The starting design was a 120-residue nanobody directed at uL6, a protein of the bacterial large ribosomal subunit.

Target sequence: MSRIGKKPITIPTGVEVTITGHSVAIKGPKGTLRREFPAEVKIAKEKDHLVCSIPPESDKAVRAKFGLVRSLLNNMVIGVTKGFTRELEVVGLGYKVKAEGPKVTFNIGYSHPVVFEPPKEVSLKVEPGAKQPGGLDVAARVIVTGIDKQMVGQVAADIRAIKPPCHYKGTGIRYAGEQVRIKEGKKLAA

Starting nanobody: QVQLQESGGGLVQAGGSLRLSCAASGSISSFRRMGWYRQAPGKQRELVAHSIFAGPPKYADSVKGRFTISRDNAKNTVYLQMNSLKPEDTAVYYCNANTYAIGGEPDNYWGQGTQVTVSS

Backbone model:
């Protein structure tokens, strides 16, 4: 049996795919993404699908590239149609987050506000937080949106890194749904 | 096509100070992270300090309190103020920059390095 991927990637209405050598450009309602892919993986456009294939007796390294290429192509299609979103929660008493144009300012217990300006390909929204039964309230939510999944993830990770969750207090910036375990093992300093 | 240009290295006596600079040039308008690494002869390259675009800087324990990183985002330039230098700070210091990558473009860049030598 061929090592062709189990499911072709559907090309939705309104999405245009251009394959030039090992370069694939995917244009949709939200924008255009272009990427170079490894030569070992053949990418073909059928009428309304993208199909990836490798030789049947390919080694482990080529098989790994096959899975990666299919995943990246699928993400490009999703990105230019639906987009990608990551949600961050800012947790801590008295913490404040304010959007001013493309920039977001964090007042989160540091001696100075922290101003984050995302790359132009990513937008940030600040939304109200929420009370959490049995836990610390969410002071604000930061919504990271863009068409490039990797860039959205990178920006979200950089925002979280401004103040990673404290394993003792549980305060900081976390991904929505992230479980932050609170350590009580050894003696805690105050 | 991004180039990192380091400057400010040299020979200095123990207890002295040096200020390193690293300017980025090329087609990339912003960096998510810029910083400094160092490598002494026979050792692995180690992080000295890094500055993210919007967060507090981070330092290796061995330099905390003595070194200060700062950044001029308009110029895509990072500085390392090195005070109270010790002979063990002797190393080649490398500028490093990370970008927000699009389409699989390289997202990690290194300078050629600048020698810092601290004599006792």
């Amino acid at each position: 049996m061929s090592r062709i991927g189990k499911k072709p990637i559907t090309i939705p209405t309104g999405v245009e795919v251009t394959i030039t050598g090992h370069s694939v450009a995917i244009k949709g309602p939200k924008g255009t993404l272009r990427r170079e892919f490894p030569a070992e993986v053949k990418i073909a456009k059928e009428k309304d699908h993208l199909v990836c294939s490798i030789p049947p007796e390919s080694d482990k390294a080529v098989r790994a590239k096959f899975g990666l290429v299919r995943s990246l192509l699928n993400n490009m299609v999703i990105g230019v149609t639906k987009g990608f979103t990551r949600e961050l929660e800012v947790v801590g008493l008295g913490y404040k987050v304010k959007a001013e144009g493309p920039k977001v300012t964090f007042n989160i217990g540091y001696s100075h506000p922290v101003v984050f300006e995302p790359p132009k390909e990513v937008s940030l929204k600040v939304e109200p937080g929420a009370k959490q039964p049995g836990g610390l309230d969410v002071a604000a939510r930061v919504i990271v949106t863009g068409i490039d999944k990797q860039m959205v993830g990178q920006v979200a990770a950089d925002i979280r890194a401004i103040k990673p969750p404290c394993h003792y207090k549980g305060t900081g910036i976390r991904y929505a749904g992230e479980q932050v375990r609170i350590k009580e093992g050894k003696k805690l300093a105050a | 096509q991004v180039q990192l240009q380091e400057s400010g290295g040299g020979l200095v006596q123990a207890g002295g100070s040096l200020r390193l600079s690293c300017a980025a040039s090329g087609s990339i308008s912003s960096f998510r992270r810029m910083g400094w690494y160092r490598q002494a002869p026979g050792k692995q390259r180690e992080l000295v300090a890094h500055s993210i675009f919007a967060g507090p800087p981070k330092y290796a324990d061995s330099v905390k309190g003595r070194f200060t990183i700062s950044r001029d985002n308009a110029k895509n330039t990072v500085y390392l103020q090195m005070n109270s230098l010790k002979p063990e700070d002797t190393a080649v210091y490398y500028c490093n920059a990370n970008t927000y990558a699009i389409g699989g473009e390289p997202d990690n860049y290194w300078g050629q390095g600048t020698q810092v030598t601290v004599s006792s």

Residues are numbered sequentially along each chain, not by an antibody scheme. All structures were models, and every effect on binding was predicted by scoring them rather than measured.

The nanobody sat against a target helix and a neighbouring strand and loops. Its CDR1 residue Arg32 lay against the target's Gln154 and formed a salt bridge with Asp158. In CDR2, Phe53, Ala54 and Pro56 rested on the target's Glu117, Phe116 and Tyr110, respectively. From CDR3, Tyr100 covered the target's Pro119, Met151, Gln154 and Val155 and hydrogen-bonded to Asp158, while Ile102 also met Met151. Each variant was compared with the parent sequence, the best design up to that point.

## Variant 1

Phe53, which lay on the target's Glu117, was changed to Lys, and Tyr100, on the helix, to Glu. The variant scored below the starting design and had no reliable pose. Glu100 probably suited neither the greasy patch nor the target's acidic Asp158, though Lys53 may have contributed.

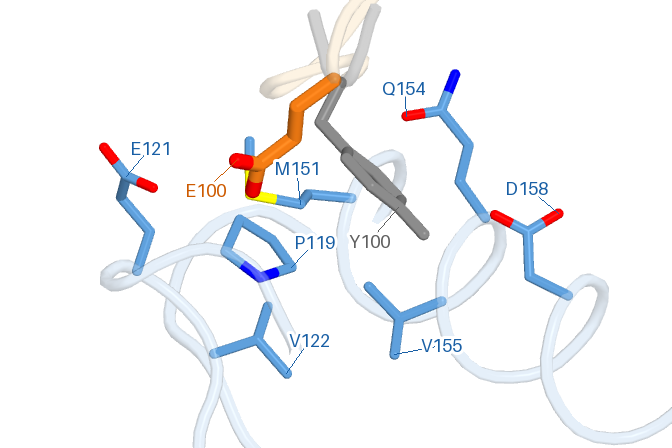
Tyr100 to Glu, overlaid on the earlier pose near target Pro119, Met151 and Asp158, with the old side chain gray, the new orange and target residues blue. Throughout, dashed lines are the polar contacts of just the one model drawn; only those that persist from model to model count as bonds in the text.

## Variant 2

The mutations were Gly55 to Leu and Ala101 to Pro. Gly55 had only grazed the target's Val114, and Ala101 its Asp148, Gln150, Met151 and Gln154. The variant was predicted to bind more tightly and became the parent sequence. Leu55 settled on the target's Ala161 and Ile162, and Pro101 on Gln150 and Gln154. The binder's Gly103 gained backbone hydrogen bonds to the target's Arg35 and Asp148. Added hydrophobic contact, a stiffer CDR3, or both could explain the gain.

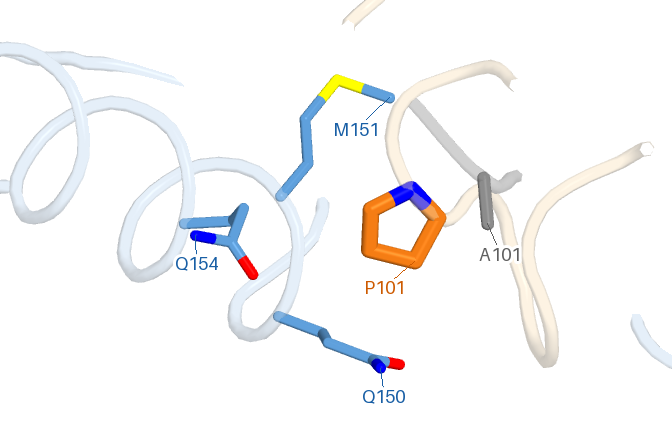
Ala101 to Pro, beside target Gln150, Met151 and Gln154.

## Variant 3

Ala54, now against the target's Ile162, became Lys, and Gly104, lightly touching its Arg35 and Gln150, became Thr. This pair scored far below the parent sequence, and the model found no convincing placement. Lysine may have crowded a hydrophobic spot, or threonine may have restricted the loop.

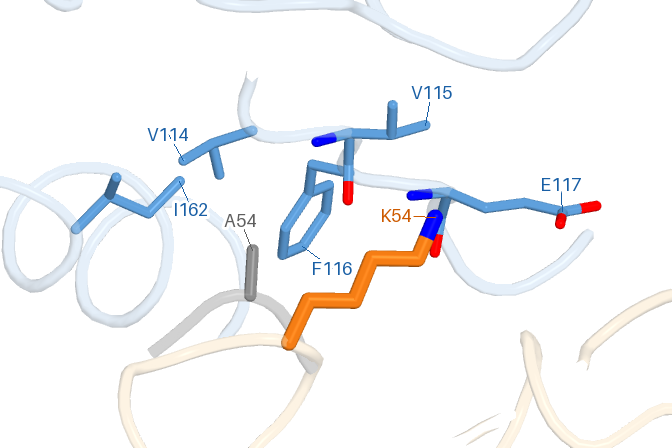
Ala54 to Lys, overlaid on the earlier pose near target Phe116 and Ile162.

## Variant 4

Tyr100 to Ser was combined with Pro101 to Phe; both old residues lay on the target helix, sharing Gln154. By the model, the variant was less likely to bind. Its pose was uncertain, perhaps because serine left the patch uncovered or phenylalanine overfilled the proline's place.

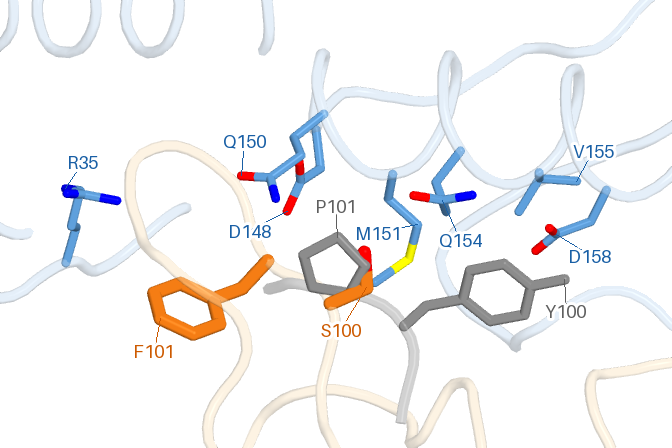
Tyr100 to Ser and Pro101 to Phe, near target Gln150, Met151, Gln154 and Asp158.

## Variant 5

Arg32 to Phe and Tyr100 to Arg replaced the residues bonded to the target's Asp158. The combination was predicted to be very harmful and gave no dependable pose. An arginine at 100 apparently could not make up for losing the original salt bridge and the tyrosine together.

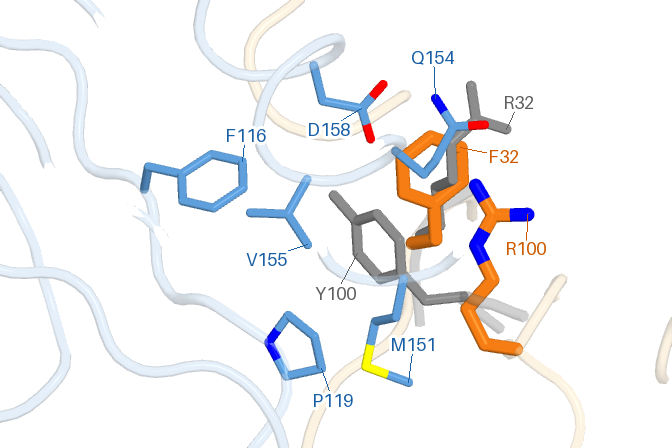
Arg32 to Phe and Tyr100 to Arg, overlaid on the earlier pose near target Met151, Gln154 and Asp158.

## Variant 6

Ile52, at the fringe of the target's Asp158, was mutated to Tyr, and Pro101, on its Gln150 and Gln154, to Gly. The result was inferior by the score, without a settled pose. Extra bulk in CDR2 and a looser CDR3 were both plausible causes.

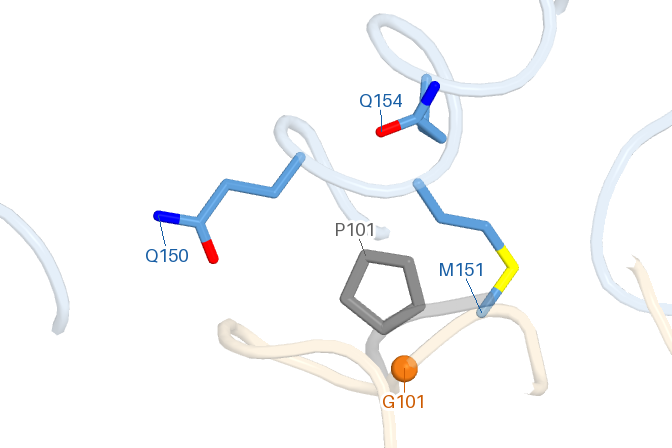
Pro101 to Gly, beside target Gln150, Met151 and Gln154.

## Variant 7

Gly103, whose backbone bonded to the target's Arg35 and Asp148, was changed to Leu. The variant scored below the parent sequence. Leu103 reached the target's Leu33, Arg35 and Met76 and kept the bond to Asp148, but not that to Arg35. The lost bond may have outweighed the new packing.

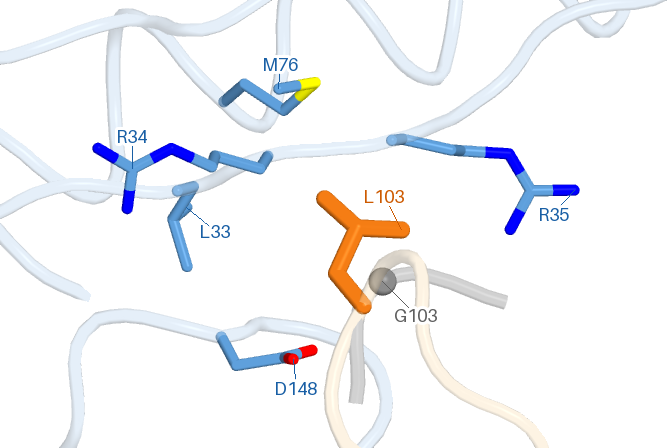
Gly103 to Leu, among target Leu33, Arg35, Met76 and Asp148.

## Variant 8

Pro101 to His altered only the residue resting on the target's Gln150 and Gln154. The variant was predicted to bind more weakly and could not be placed with confidence. Proline's compact ring and constrained backbone probably fitted this turn better.

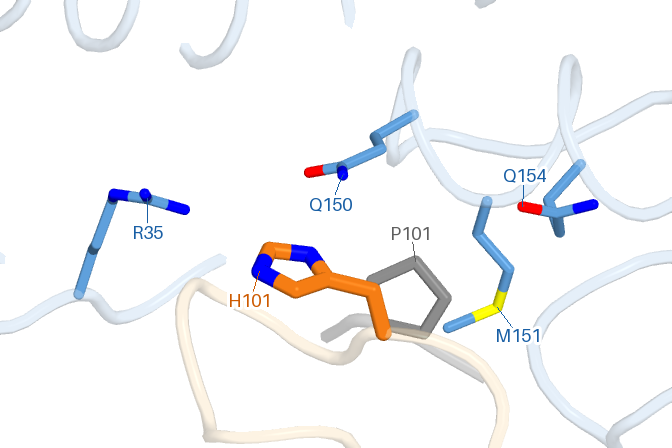
Pro101 to His, near target Gln150, Met151 and Gln154.

## Variant 9

Ser29, without a lasting target contact, became Thr, and Arg32, paired with the target's Asp158, became Glu. The model judged this variant much less likely to bind, and no clear pose emerged. Facing an aspartate with another acid was the likelier cause, although it was not tested alone.

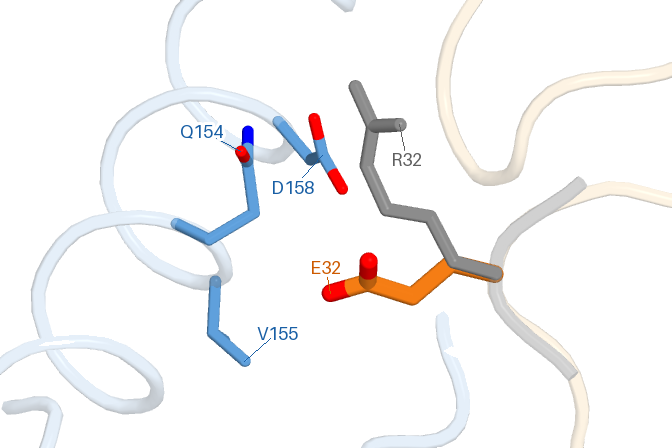
Arg32 to Glu, overlaid on the earlier pose near target Gln154 and Asp158.

## Variant 10

Tyr100 to Phe removed the hydroxyl that bonded to the target's Asp158. The mutation was predicted to be harmful. The ring still covered the target's Pro119, Met151 and Val155 but lost Gln154 and Asp158, suggesting that the hydroxyl helped seat it at the patch's polar edge.

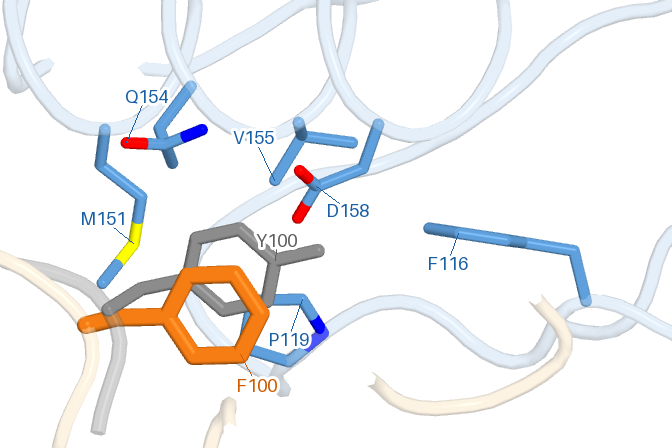
Tyr100 to Phe, among target Pro119, Met151, Val155 and Asp158.

## Variant 11

Ser30, which had no consistent contact, was changed to Leu, and Ile102, on the target's Met151, to Thr. The variant was superior by the score and became the parent sequence. Leu30 just brushed the target's Glu117 and Pro118, and Thr102 its Asp148 and Met151. Such faint contacts did not explain the gain.

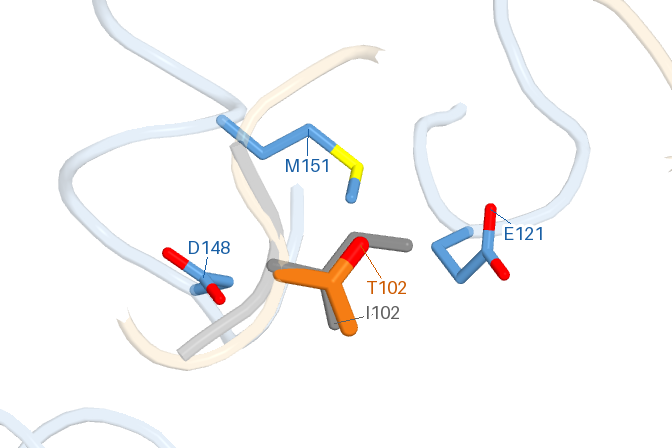
Ile102 to Thr, near target Asp148 and Met151.

## Variant 12

Arg32, which met the target's Gln154 and Asp158, was replaced with Ile alone. Binding was predicted to be far weaker, with no trustworthy pose. Isoleucine has neither arginine's reach nor its charge, so this result pointed to the salt bridge as an anchor.

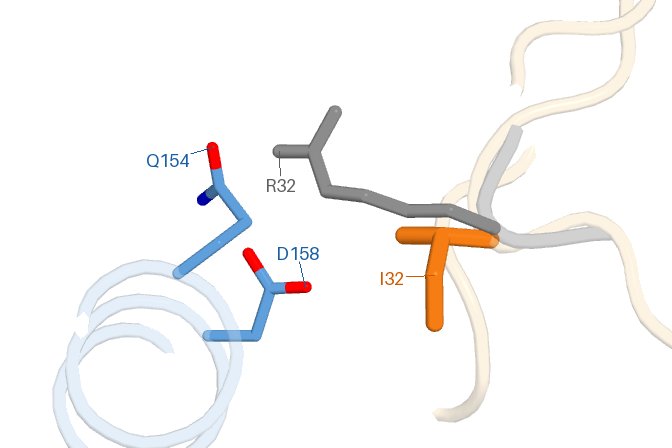
Arg32 to Ile, overlaid on the earlier pose beside target Gln154 and Asp158.

## Variant 13

Pro101 to Ala accompanied Gly103 to Leu. The proline had lain on the target's Gln150 and Gln154, and the glycine had bonded to its Arg35 and Asp148. The variant scored below the parent sequence. Ala101 only skimmed the target's Asp148 and Met151, while Leu103 touched Leu33, Arg35 and Asp148 without the backbone bonds. The loop had probably lost its close fit.

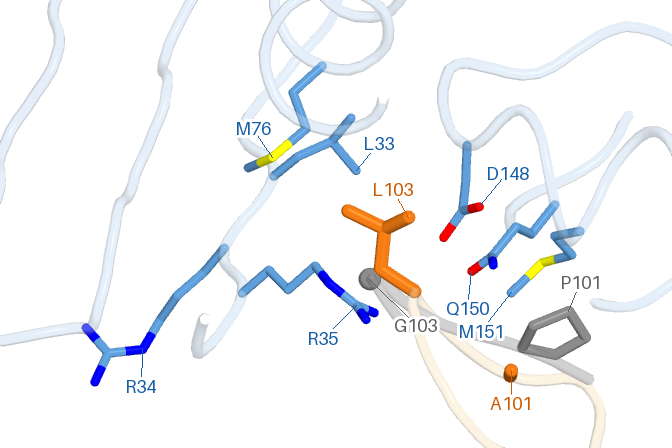
Pro101 to Ala and Gly103 to Leu, near target Leu33, Arg35, Asp148 and Gln150.

## Variant 14

Phe53, by now resting on the target's Phe116, was mutated to Asn. This variant scored far above the parent sequence and replaced it. Asn53 kept the Phe116 contact and hydrogen-bonded to the backbone of the target's Glu117. The binder's Leu30 gained contact with the target's Pro119, and Leu55 shifted from Ile162 toward Asp158. Tyr100 no longer packed against Asp158 but kept its hydrogen bond. A small amide likely satisfied an exposed backbone group that a phenyl ring could not.

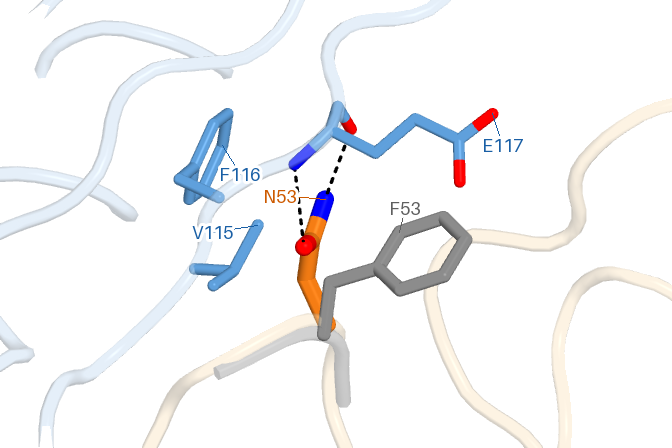
Phe53 to Asn, beside target Val115, Phe116 and Glu117.

## Variant 15

Ile52, marginally touching the target's Asp158, became Leu, and Tyr100, bonded to that aspartate, became Phe. The pair was inferior by the score. Leu52 made no stable contact, and Phe100 kept the packing without the bond. The binder also lost Leu55's contact with Asp158 and Gly104's backbone bond to the target's Gln150. The missing hydroxyl was again a plausible cause.

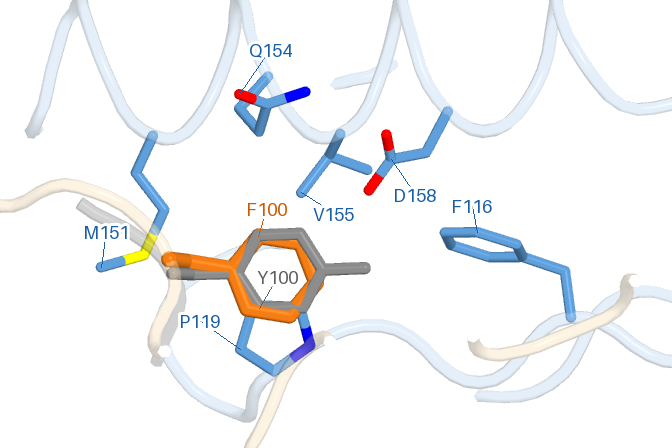
Tyr100 to Phe, near target Pro119, Met151, Gln154 and Asp158.

## Variant 16

Thr102, against the target's Met151, was changed to His, and Gly103, backbone-bonded to its Arg35, to Asp. The pair was predicted to be harmless but no improvement, so the parent sequence stayed. His102 kept the Met151 contact. Asp103 touched the target's Arg34 and bonded to its backbone, while its own backbone bonded to Asp148. Repulsion from that nearby aspartate may have cancelled any benefit.

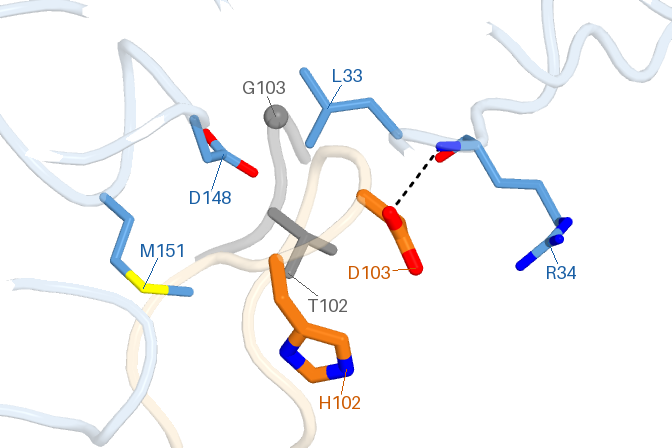
Thr102 to His and Gly103 to Asp, with the old binder overlaid on the new pose near target Arg34, Asp148 and Met151.

## Variant 17

Gly103 to Leu, at the backbone bond to the target's Arg35, was paired with Pro106 to Ser, which altered a residue with no regular target contact. The variant was more likely to bind, by the model, and was kept. Leu103 nestled against the target's Leu33, Arg35, Met76 and Asp148, with backbone bonds to both Arg35 and Asp148. Ser106 stayed clear of the target, but the binder's Glu105 gained a salt bridge to Arg35. Tyr100's bond to Asp158 and Gly104's to Gln150 were lost. Removing the proline may have let the loop accommodate leucine, but the parent sequence had also changed since the earlier Leu103 variants, so neither mutation could take sole credit.

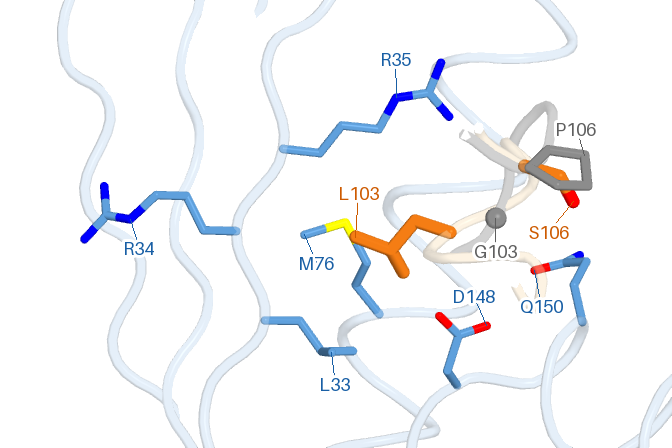
Gly103 to Leu and Pro106 to Ser, near target Leu33, Arg35, Met76 and Asp148.

## The resulting design

Variant 17 was the best overall, scoring far above the start with a confidently modelled interface. It carried Ser30 to Leu, Phe53 to Asn, Gly55 to Leu, Ala101 to Pro, Ile102 to Thr, Gly103 to Leu and Pro106 to Ser.

Final nanobody: QVQLQESGGGLVQAGGSLRLSCAASGSISLFRRMGWYRQAPGKQRELVAHSINALPPKYADSVKGRFTISRDNAKNTVYLQMNSLKPEDTAVYYCNANTYPTLGESDNYWGQGTQVTVSS

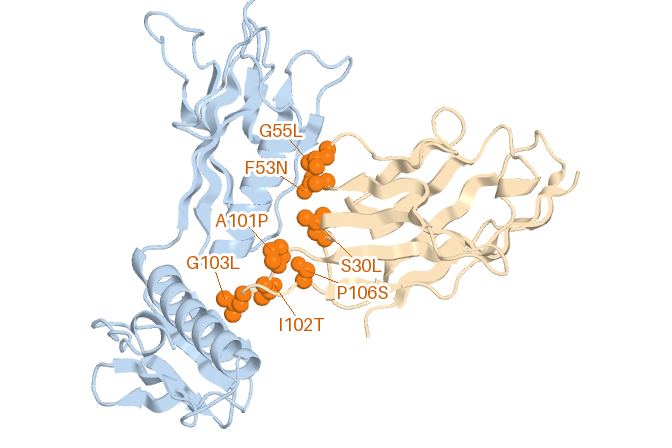
The final complex, with the target pale blue, the binder pale orange and side chains that differ from the start as orange spheres.

## What the target wants

Along the target helix, the predictions favored Arg32 opposite Asp158, Tyr100 over Pro119, Met151 and Val155, and Pro101 against Gln150 and Gln154. Tyrosine outscored phenylalanine, although its hydrogen bond was absent from the final model.

At the target's Phe116 and Glu117, they favored a small hydrogen-bonding side chain, Asn53, with the framework's Asn73 also bonding to Glu117. Nonpolar binder residues surrounded this site: Leu30 on the target's Pro119, Ala54 on Phe116 and Ile162, and Leu55 on Ala161. Near the target's Leu33 and Met76, Leu103 was favored only in a loop that kept its backbone bonds to Arg35 and Asp148 and paired Glu105 with Arg35.

The predictions argued against replacing the binder's Arg32, Tyr100 or Pro101. More tentatively, since the evidence came from paired mutations, they disfavored acids facing the target's Asp158 and a long, charged side chain at binder position 54.